# An antibody Fv against a DUF971 domain-containing protein

The target is a DUF971 domain-containing protein from a Chloroflexota bacterium.

Target sequence: MMQITWEGGHVSSYRGEQLRWACPCAECRGEAGAPGRLSRVRNLPDEELRIQDVTLVGQYALQIRFDSGHATGLYSFSYLRSLDRADRPG

Starting Fv, with heavy chain (HC) and light chain (LC) each numbered sequentially: VH: QVQLVQSGAEVKKPGSSVKVSCKASGGTLFDLGISWVRQAPGQGLEWMGRIDLYYGTTNYAQKFQGRVTITADKSTSTAYMELSSLRSEDTAVYYCARIGPIVKMPKGSNLKNVWGQGTAVTVSS VL: DIQMTQSPSSLSASVGDRVTITCRASQSISSLLSWYQQKPGKAPKLLIYAADNLQSGVPSRFSGSGSGTDFTLTITSLQPEDFATYYCQQGRSYPSTFGQGTKVEIK

In silico complex, binder last:
Amino acid sequence: MMQITWEGGHVSSYRGEQLRWACPCAECRGEAGAPGRLSRVRNLPDEELRIQDVTLVGQYALQIRFDSGHATGLYSFSYLRSLDRADRPG
Amino acid sequence: QVQLVQSGAEVKKPGSSVKVSCKASGGTLFDLGISWVRQAPGQGLEWMGRIDLYYGTTNYAQKFQGRVTITADKSTSTAYMELSSLRSEDTAVYYCARIGPIVKMPKGSNLKNVWGQGTAVTVSS
Amino acid sequence: DIQMTQSPSSLSASVGDRVTITCRASQSISSLLSWYQQKPGKAPKLLIYAADNLQSGVPSRFSGSGSGTDFTLTITSLQPEDFATYYCQQGRSYPSTFGQGTKVEIK
């Protein structure tokens, strides 16, 4: 579970599963007419879903590394805010 | 690593305005926001206001509402604070700061706050 | 606005002393309280965030506690470099108000 407390006090909570399935990298999401890796699977092993490390990139995004070694997703703070809107398509 | 570099010291007359700049060095930032805090000689820290660069919104302390304008230029990675109708009691050091969100998890990094070096503004006749 | 009241406004202590500074919020701020250290001519330095979390690189002799309205900063063995002014700041709502500060001086 990753929690972000934004300036002003609002708290967002993100499960490793949620972040993994929402990975914005080209491999996971797909591009150029090719389906992404995650569109081809129904389930992922627990190691793909466990957050290993979170690193600030350029003061605008978080690089999230999973226990599987997957770390190609850069989650901008704006993207993370959009994921916090659970009733909206992500 | 990102640093906030502020414009130099200024001496101003009562009734005039001052505009202090705060430039990001070593990277681009501003998905988060920039806050401005001042400190009069021998006094405590006083929060003035902030700009949220993701939404483009501002929040000002009531004491400064109507006299302070906080803006940013994303193309130059620079935030600005302008204070008008200056008085002698506005003599202070003005700081900009990026207050990072608190990231909490069992194992992981926490974001670091970044403060500018401060800009001394003296208001005297 | 949430008012933050620090106590004491100043104190004198010797190297090795245990020092306790309190901060009281006019309404609940949950645990959204930061502690800063400031030396003359320098920007504030974050010590404690979210009431009781030590910032990376800050010595373990610093600790924070509290939630709701009452918060405490403790230095368990005061060192020469700890003579400074300390501020609390609430992060619950705008304006993000500071306490008045506590000056820690050498006895």

Every structure and every effect on binding described here is a computed prediction, not a measurement.

## The third loop of the light chain

The first trial changes Y to F at LC position 94, in CDR-L3. The starting design cannot be placed reliably on the target, so the tyrosine's contacts are unknown. The mutation is predicted to be beneficial and is carried forward. The Fv now has a defined pose, with LC F94 resting against target E7 and G8. This loop may suit an aromatic ring better without a hydroxyl, which is costly to bury unpaired.

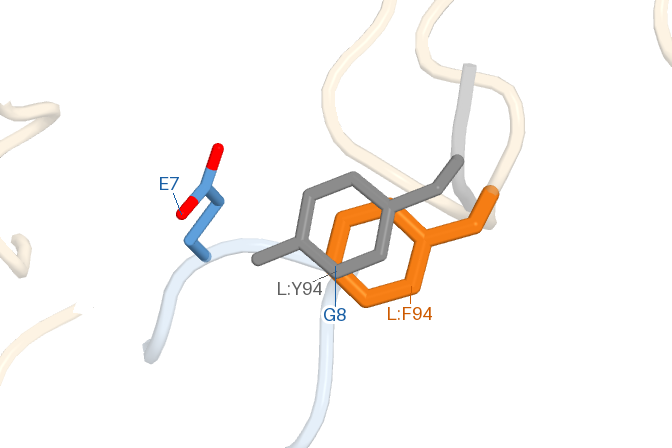
Y to F at LC position 94 beside target E7 and G8, with the old side chain gray, the new one orange and target residues blue. Here and below, any dashes link polar atoms that lie close in one sampled model; the text counts only contacts that most of the models share.

## The heavy-chain loops

In CDR-H1, HC D31 lies against S78 of a target helix and hydrogen-bonds to it. Changing D to M at position 31 is predicted to be strongly deleterious relative to the best design so far. No dependable pose remains, plausibly because the long, nonpolar methionine is a poor substitute for a carboxylate facing a serine hydroxyl.

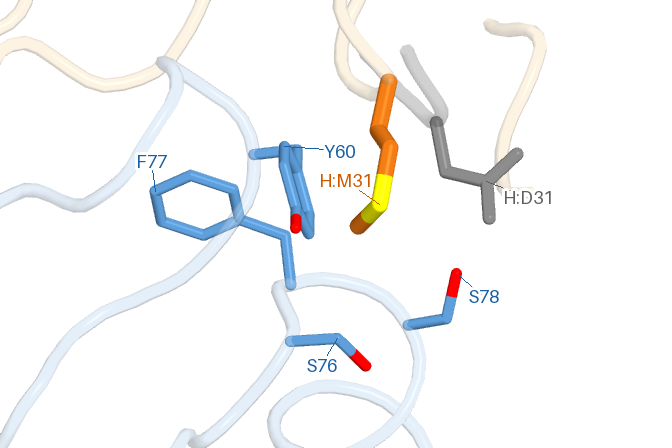
D to M at HC position 31, overlaid on the earlier pose, with target Y60, S76, F77 and S78.

The next mutation is I to P at HC position 99, a CDR-H3 residue that packs against target E7. The predicted effect is severely deleterious, and the placement of the Fv becomes uncertain. Proline removes a backbone NH and restricts the chain, so it may distort the loop as well as give up the isoleucine's packing.

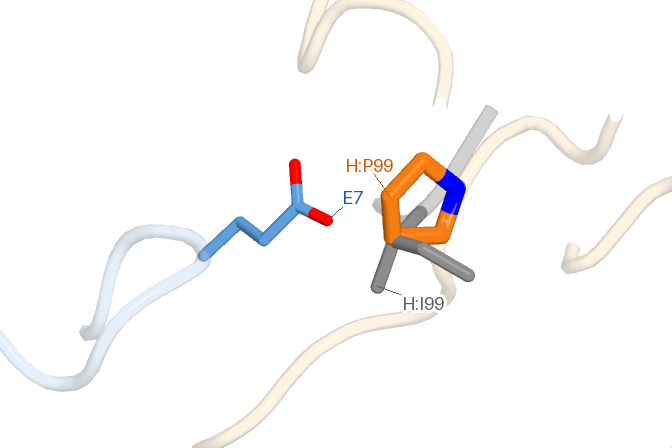
I to P at HC position 99, overlaid on the earlier pose, with target E7.

Target E7 also forms a salt bridge with HC R50, in CDR-H2. A trial of R to K at position 50 is predicted to be deleterious, and it yields no trustworthy pose. Lysine keeps the positive charge, which suggests that arginine's reach or its flat, hydrogen-bonding guanidinium group also matters.

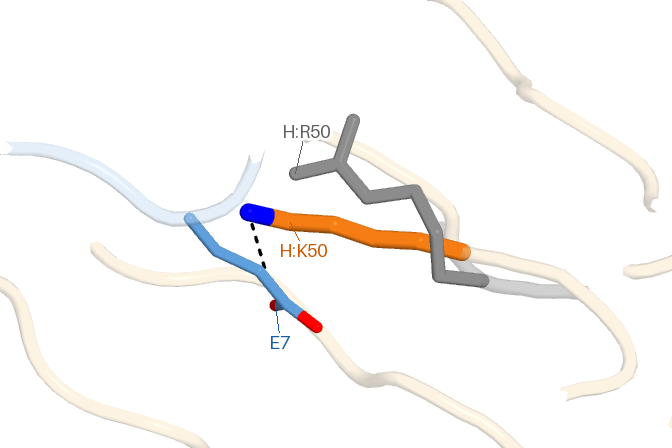
R to K at HC position 50, with target E7.

At the base of CDR-H3, HC R98 packs against target Q59 and hydrogen-bonds to it. For R to N at position 98, the prediction is markedly deleterious. The complex loses its well-defined arrangement. Asparagine can donate hydrogen bonds too, but it is probably too short to span the same gap.

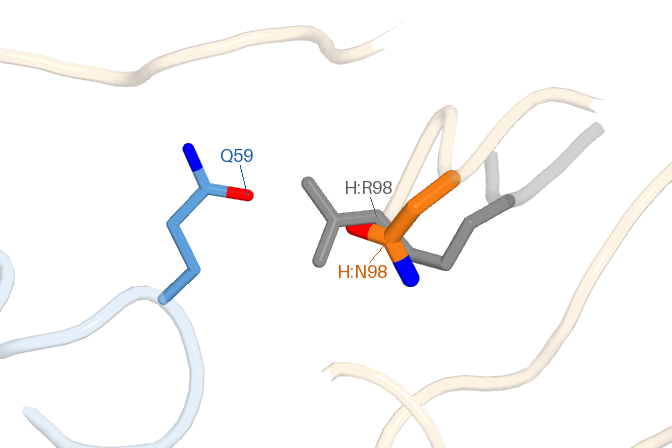
R to N at HC position 98, with target Q59.

Another trial at the aspartate that bonds to target S78 changes D to V at HC position 31. This is predicted to be highly deleterious, leaving the binding mode unresolved. Valine is much closer to aspartate in size than methionine is, so the missing polar group is a likelier cause than excess length.

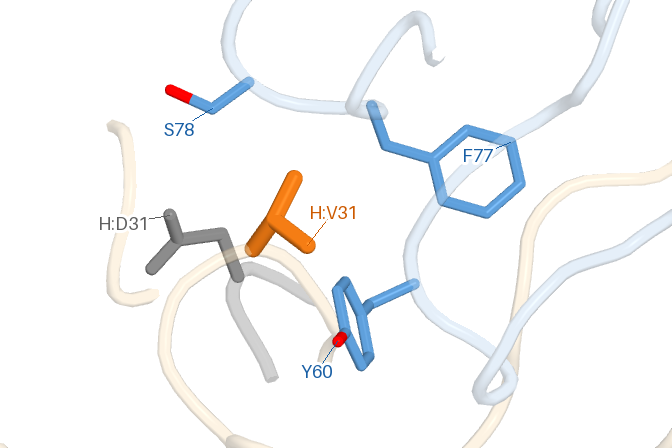
D to V at HC position 31, with target Y60, F77 and S78.

D to T at HC position 31 puts a hydroxyl in place of the carboxylate that meets target S78. A large deleterious effect is predicted, with no reliable pose. Threonine can hydrogen-bond, so polarity alone appears insufficient, and the site may depend on aspartate's charge or geometry.

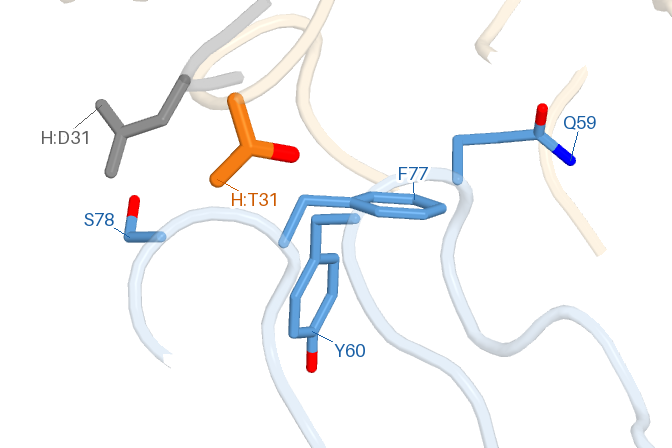
D to T at HC position 31, with target Q59, Y60, F77 and S78.

Further along CDR-H3, HC V103 packs against M2 and L62, both on target strands. The mutation V to D at position 103 is predicted to be strongly deleterious, and the model no longer settles on a pose. A carboxylate among these nonpolar side chains would probably shed water without gaining a partner.

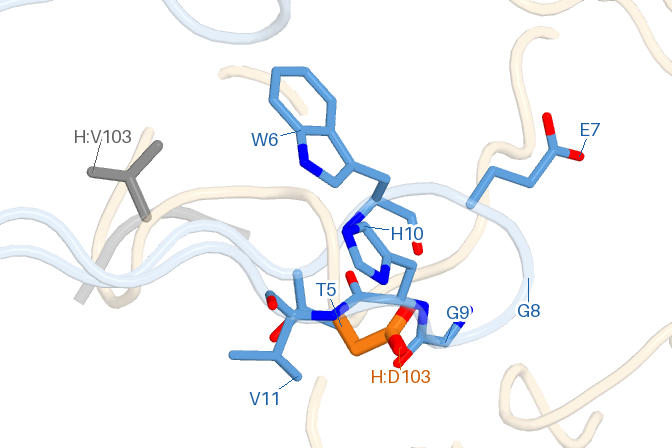
V to D at HC position 103, overlaid on the earlier pose, with target residues T5 through V11.

The following trial changes D to I at HC position 31, replacing the partner of target S78 with a branched hydrocarbon. It too is predicted to be severely deleterious and leaves the docking uncertain. Methionine, valine, threonine and isoleucine differ in shape, but all lack the carboxylate, making its loss the simplest shared explanation.

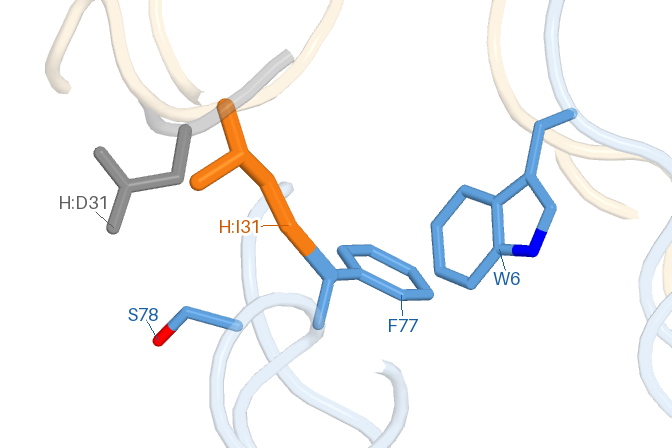
D to I at HC position 31, with target W6, F77 and S78.

V to W at HC position 103 brings a large aromatic side chain to the contact with target M2 and L62. In the prediction this is highly deleterious, and no credible pose emerges. Together with the aspartate result, it suggests a snug, nonpolar site that tolerates neither charge nor much extra bulk.

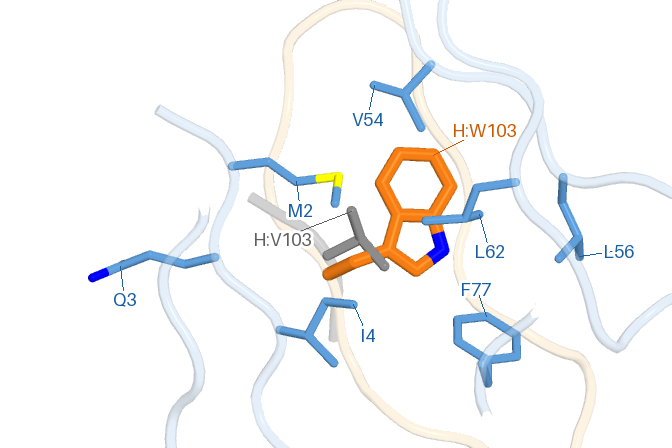
V to W at HC position 103, with nearby target residues including M2, I4, L62 and F77.

Two residues along, HC M105 touches target M2, I51 and V54. Changing M to F at position 105 is predicted to be strongly beneficial, and the variant becomes the best design so far. HC F105 keeps those neighbors and extends to target M1, Q52 and D53. Elsewhere, HC Y55 gains packing against target R88 and a hydrogen bond to its backbone. The rigid ring probably covers this broad patch better than a flexible methionine does, although the distant contacts may also contribute.

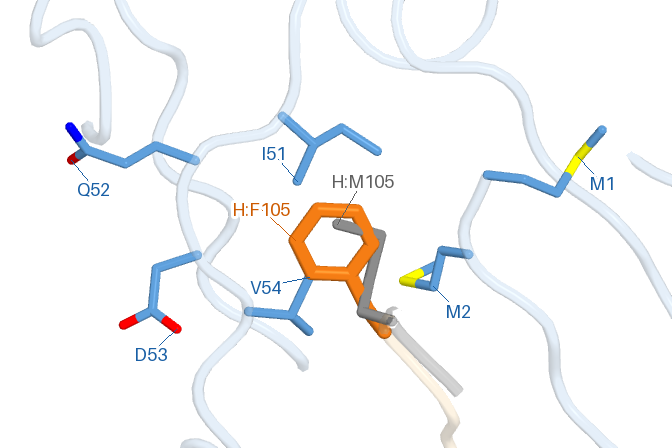
M to F at HC position 105, with target M1, M2, I51, Q52, D53 and V54.

## CDR-H2 and the neighboring loops

With LC F94 and HC F105 in place, R to G at HC position 50 removes the side chain that forms the salt bridge with target E7. The mutation is predicted to be severely deleterious. The glycine only grazes target G8, and the Fv shifts. HC Y55 leaves target D87 for W6, H10 and S12, while HC L32 loses target W6 and HC Y54 loses target S78. Since lysine also falls short, arginine may help set the orientation of the whole Fv.

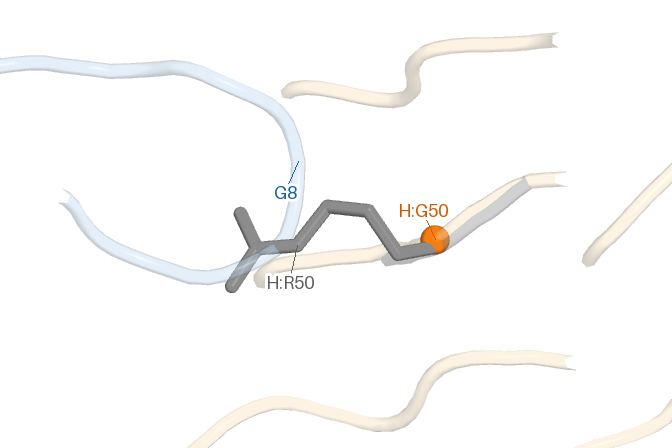
R to G at HC position 50, with the earlier binder overlaid on the new pose and target G8 drawn.

In CDR-H3, HC I102 makes a backbone-to-backbone hydrogen bond with target T5. Shortening I to V at position 102 is predicted to be neutral, and the isoleucine stays. Valine makes the same bond, as is reasonable for a main-chain contact and two β-branched residues that both favor extended conformations.

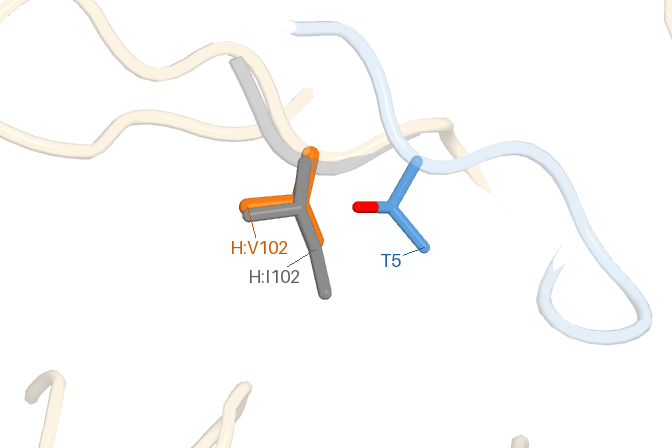
I to V at HC position 102, with target T5.

HC F30, in CDR-H1, leans on target Y60. F to G at position 30 leaves predicted binding essentially unchanged and is not adopted. The glycine scarcely reaches Y60, and the model also loses the contact of HC L32 with target W6 and the salt bridge of HC R50 with target E7. The contacts do not explain why these losses cost so little, and they caution against attributing the value of HC R50 to its salt bridge alone.

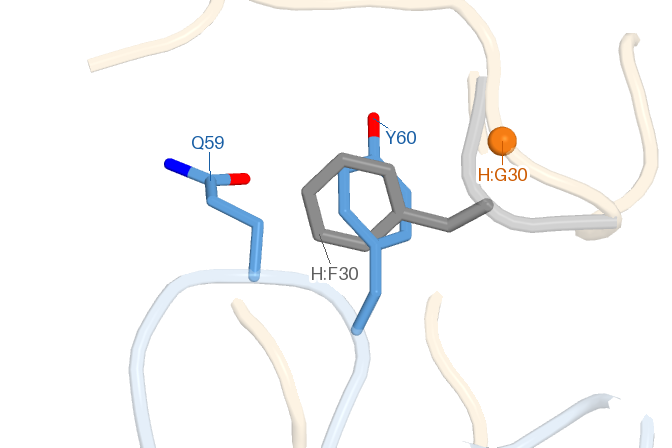
F to G at HC position 30, with target Q59 and Y60.

Late in CDR-H3, HC N110 only brushes target L56. For N to I at position 110, the predicted effect is beneficial, and the mutation joins the best design so far. HC I110 lies along target V54, T55 and L56. HC P101 and V103 both gain packing on target I4, and HC K112 gains it on target L56, while HC Y55 gives up target D87 and R88. A branched hydrocarbon probably suits this largely nonpolar strand better than an amide does and may seat the whole loop more closely.

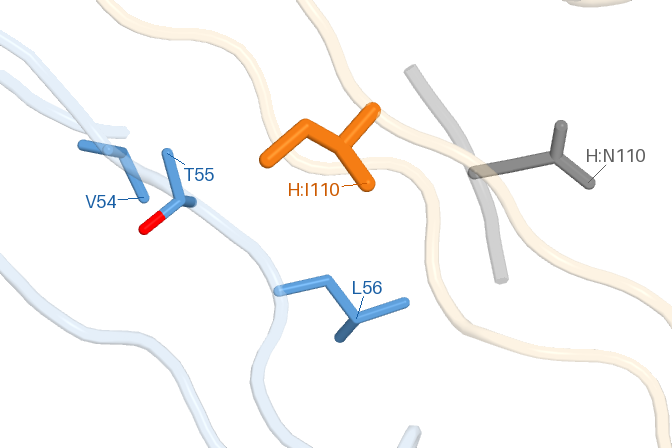
N to I at HC position 110, with target V54, T55 and L56.

In CDR-H2, HC Y54 packs against S78 and R81 on the target helix. The mutation Y to V at position 54 is predicted to be neutral, so the tyrosine is retained. Valine touches only R81, suggesting that the ring's additional contact with S78 adds little.

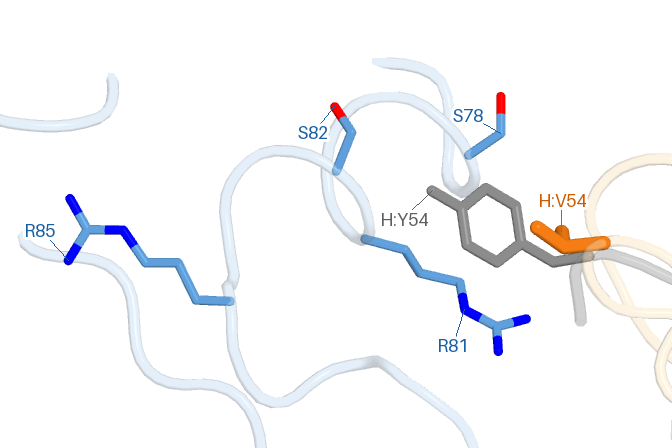
Y to V at HC position 54, with target S78, R81, S82 and R85.

## What the predictions favor at this interface

The best design overall combines LC F94, HC F105 and HC I110. It has a confidently modelled interface and is predicted to bind far better than the start.

Final sequence: VH: QVQLVQSGAEVKKPGSSVKVSCKASGGTLFDLGISWVRQAPGQGLEWMGRIDLYYGTTNYAQKFQGRVTITADKSTSTAYMELSSLRSEDTAVYYCARIGPIVKFPKGSILKNVWGQGTAVTVSS VL: DIQMTQSPSSLSASVGDRVTITCRASQSISSLLSWYQQKPGKAPKLLIYAADNLQSGVPSRFSGSGSGTDFTLTITSLQPEDFATYYCQQGRSFPSTFGQGTKVEIK

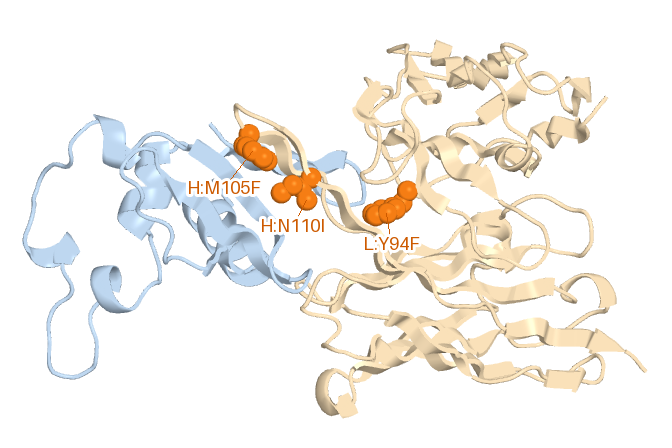
The final complex, with the target pale blue, the binder pale orange and side chains that differ from the start shown as orange spheres.

The predictions favor a CDR-H3 that pairs with the target's first strand, through backbone hydrogen bonds from HC I102 to target T5 and from HC K104 to target Q3, and lays nonpolar side chains on the adjoining surface. HC position 103 suits a compact valine against target M2, I4 and L62. HC position 105 suits phenylalanine, which in the final design rests on target D53 and V54, and HC position 110 suits isoleucine along target V54 to L56. At the target's E7–G8 loop, phenylalanine is preferred to tyrosine at LC position 94, and isoleucine to proline at HC position 99.

Around this packing, the predictions favor keeping specific polar partners: HC D31 for target S78, HC R50 for target E7, and HC R98 for the backbone of target Q59. HC D52 also forms a salt bridge with target R81, though no trial tests it. HC positions 30, 54 and 102 each tolerate the one smaller residue tried, without gain.

The changes to avoid are charge or great bulk at HC position 103, proline at HC position 99, loss of the carboxylate at HC position 31, and shorter replacements for the arginines at HC positions 50 and 98, including the seemingly conservative lysine at position 50.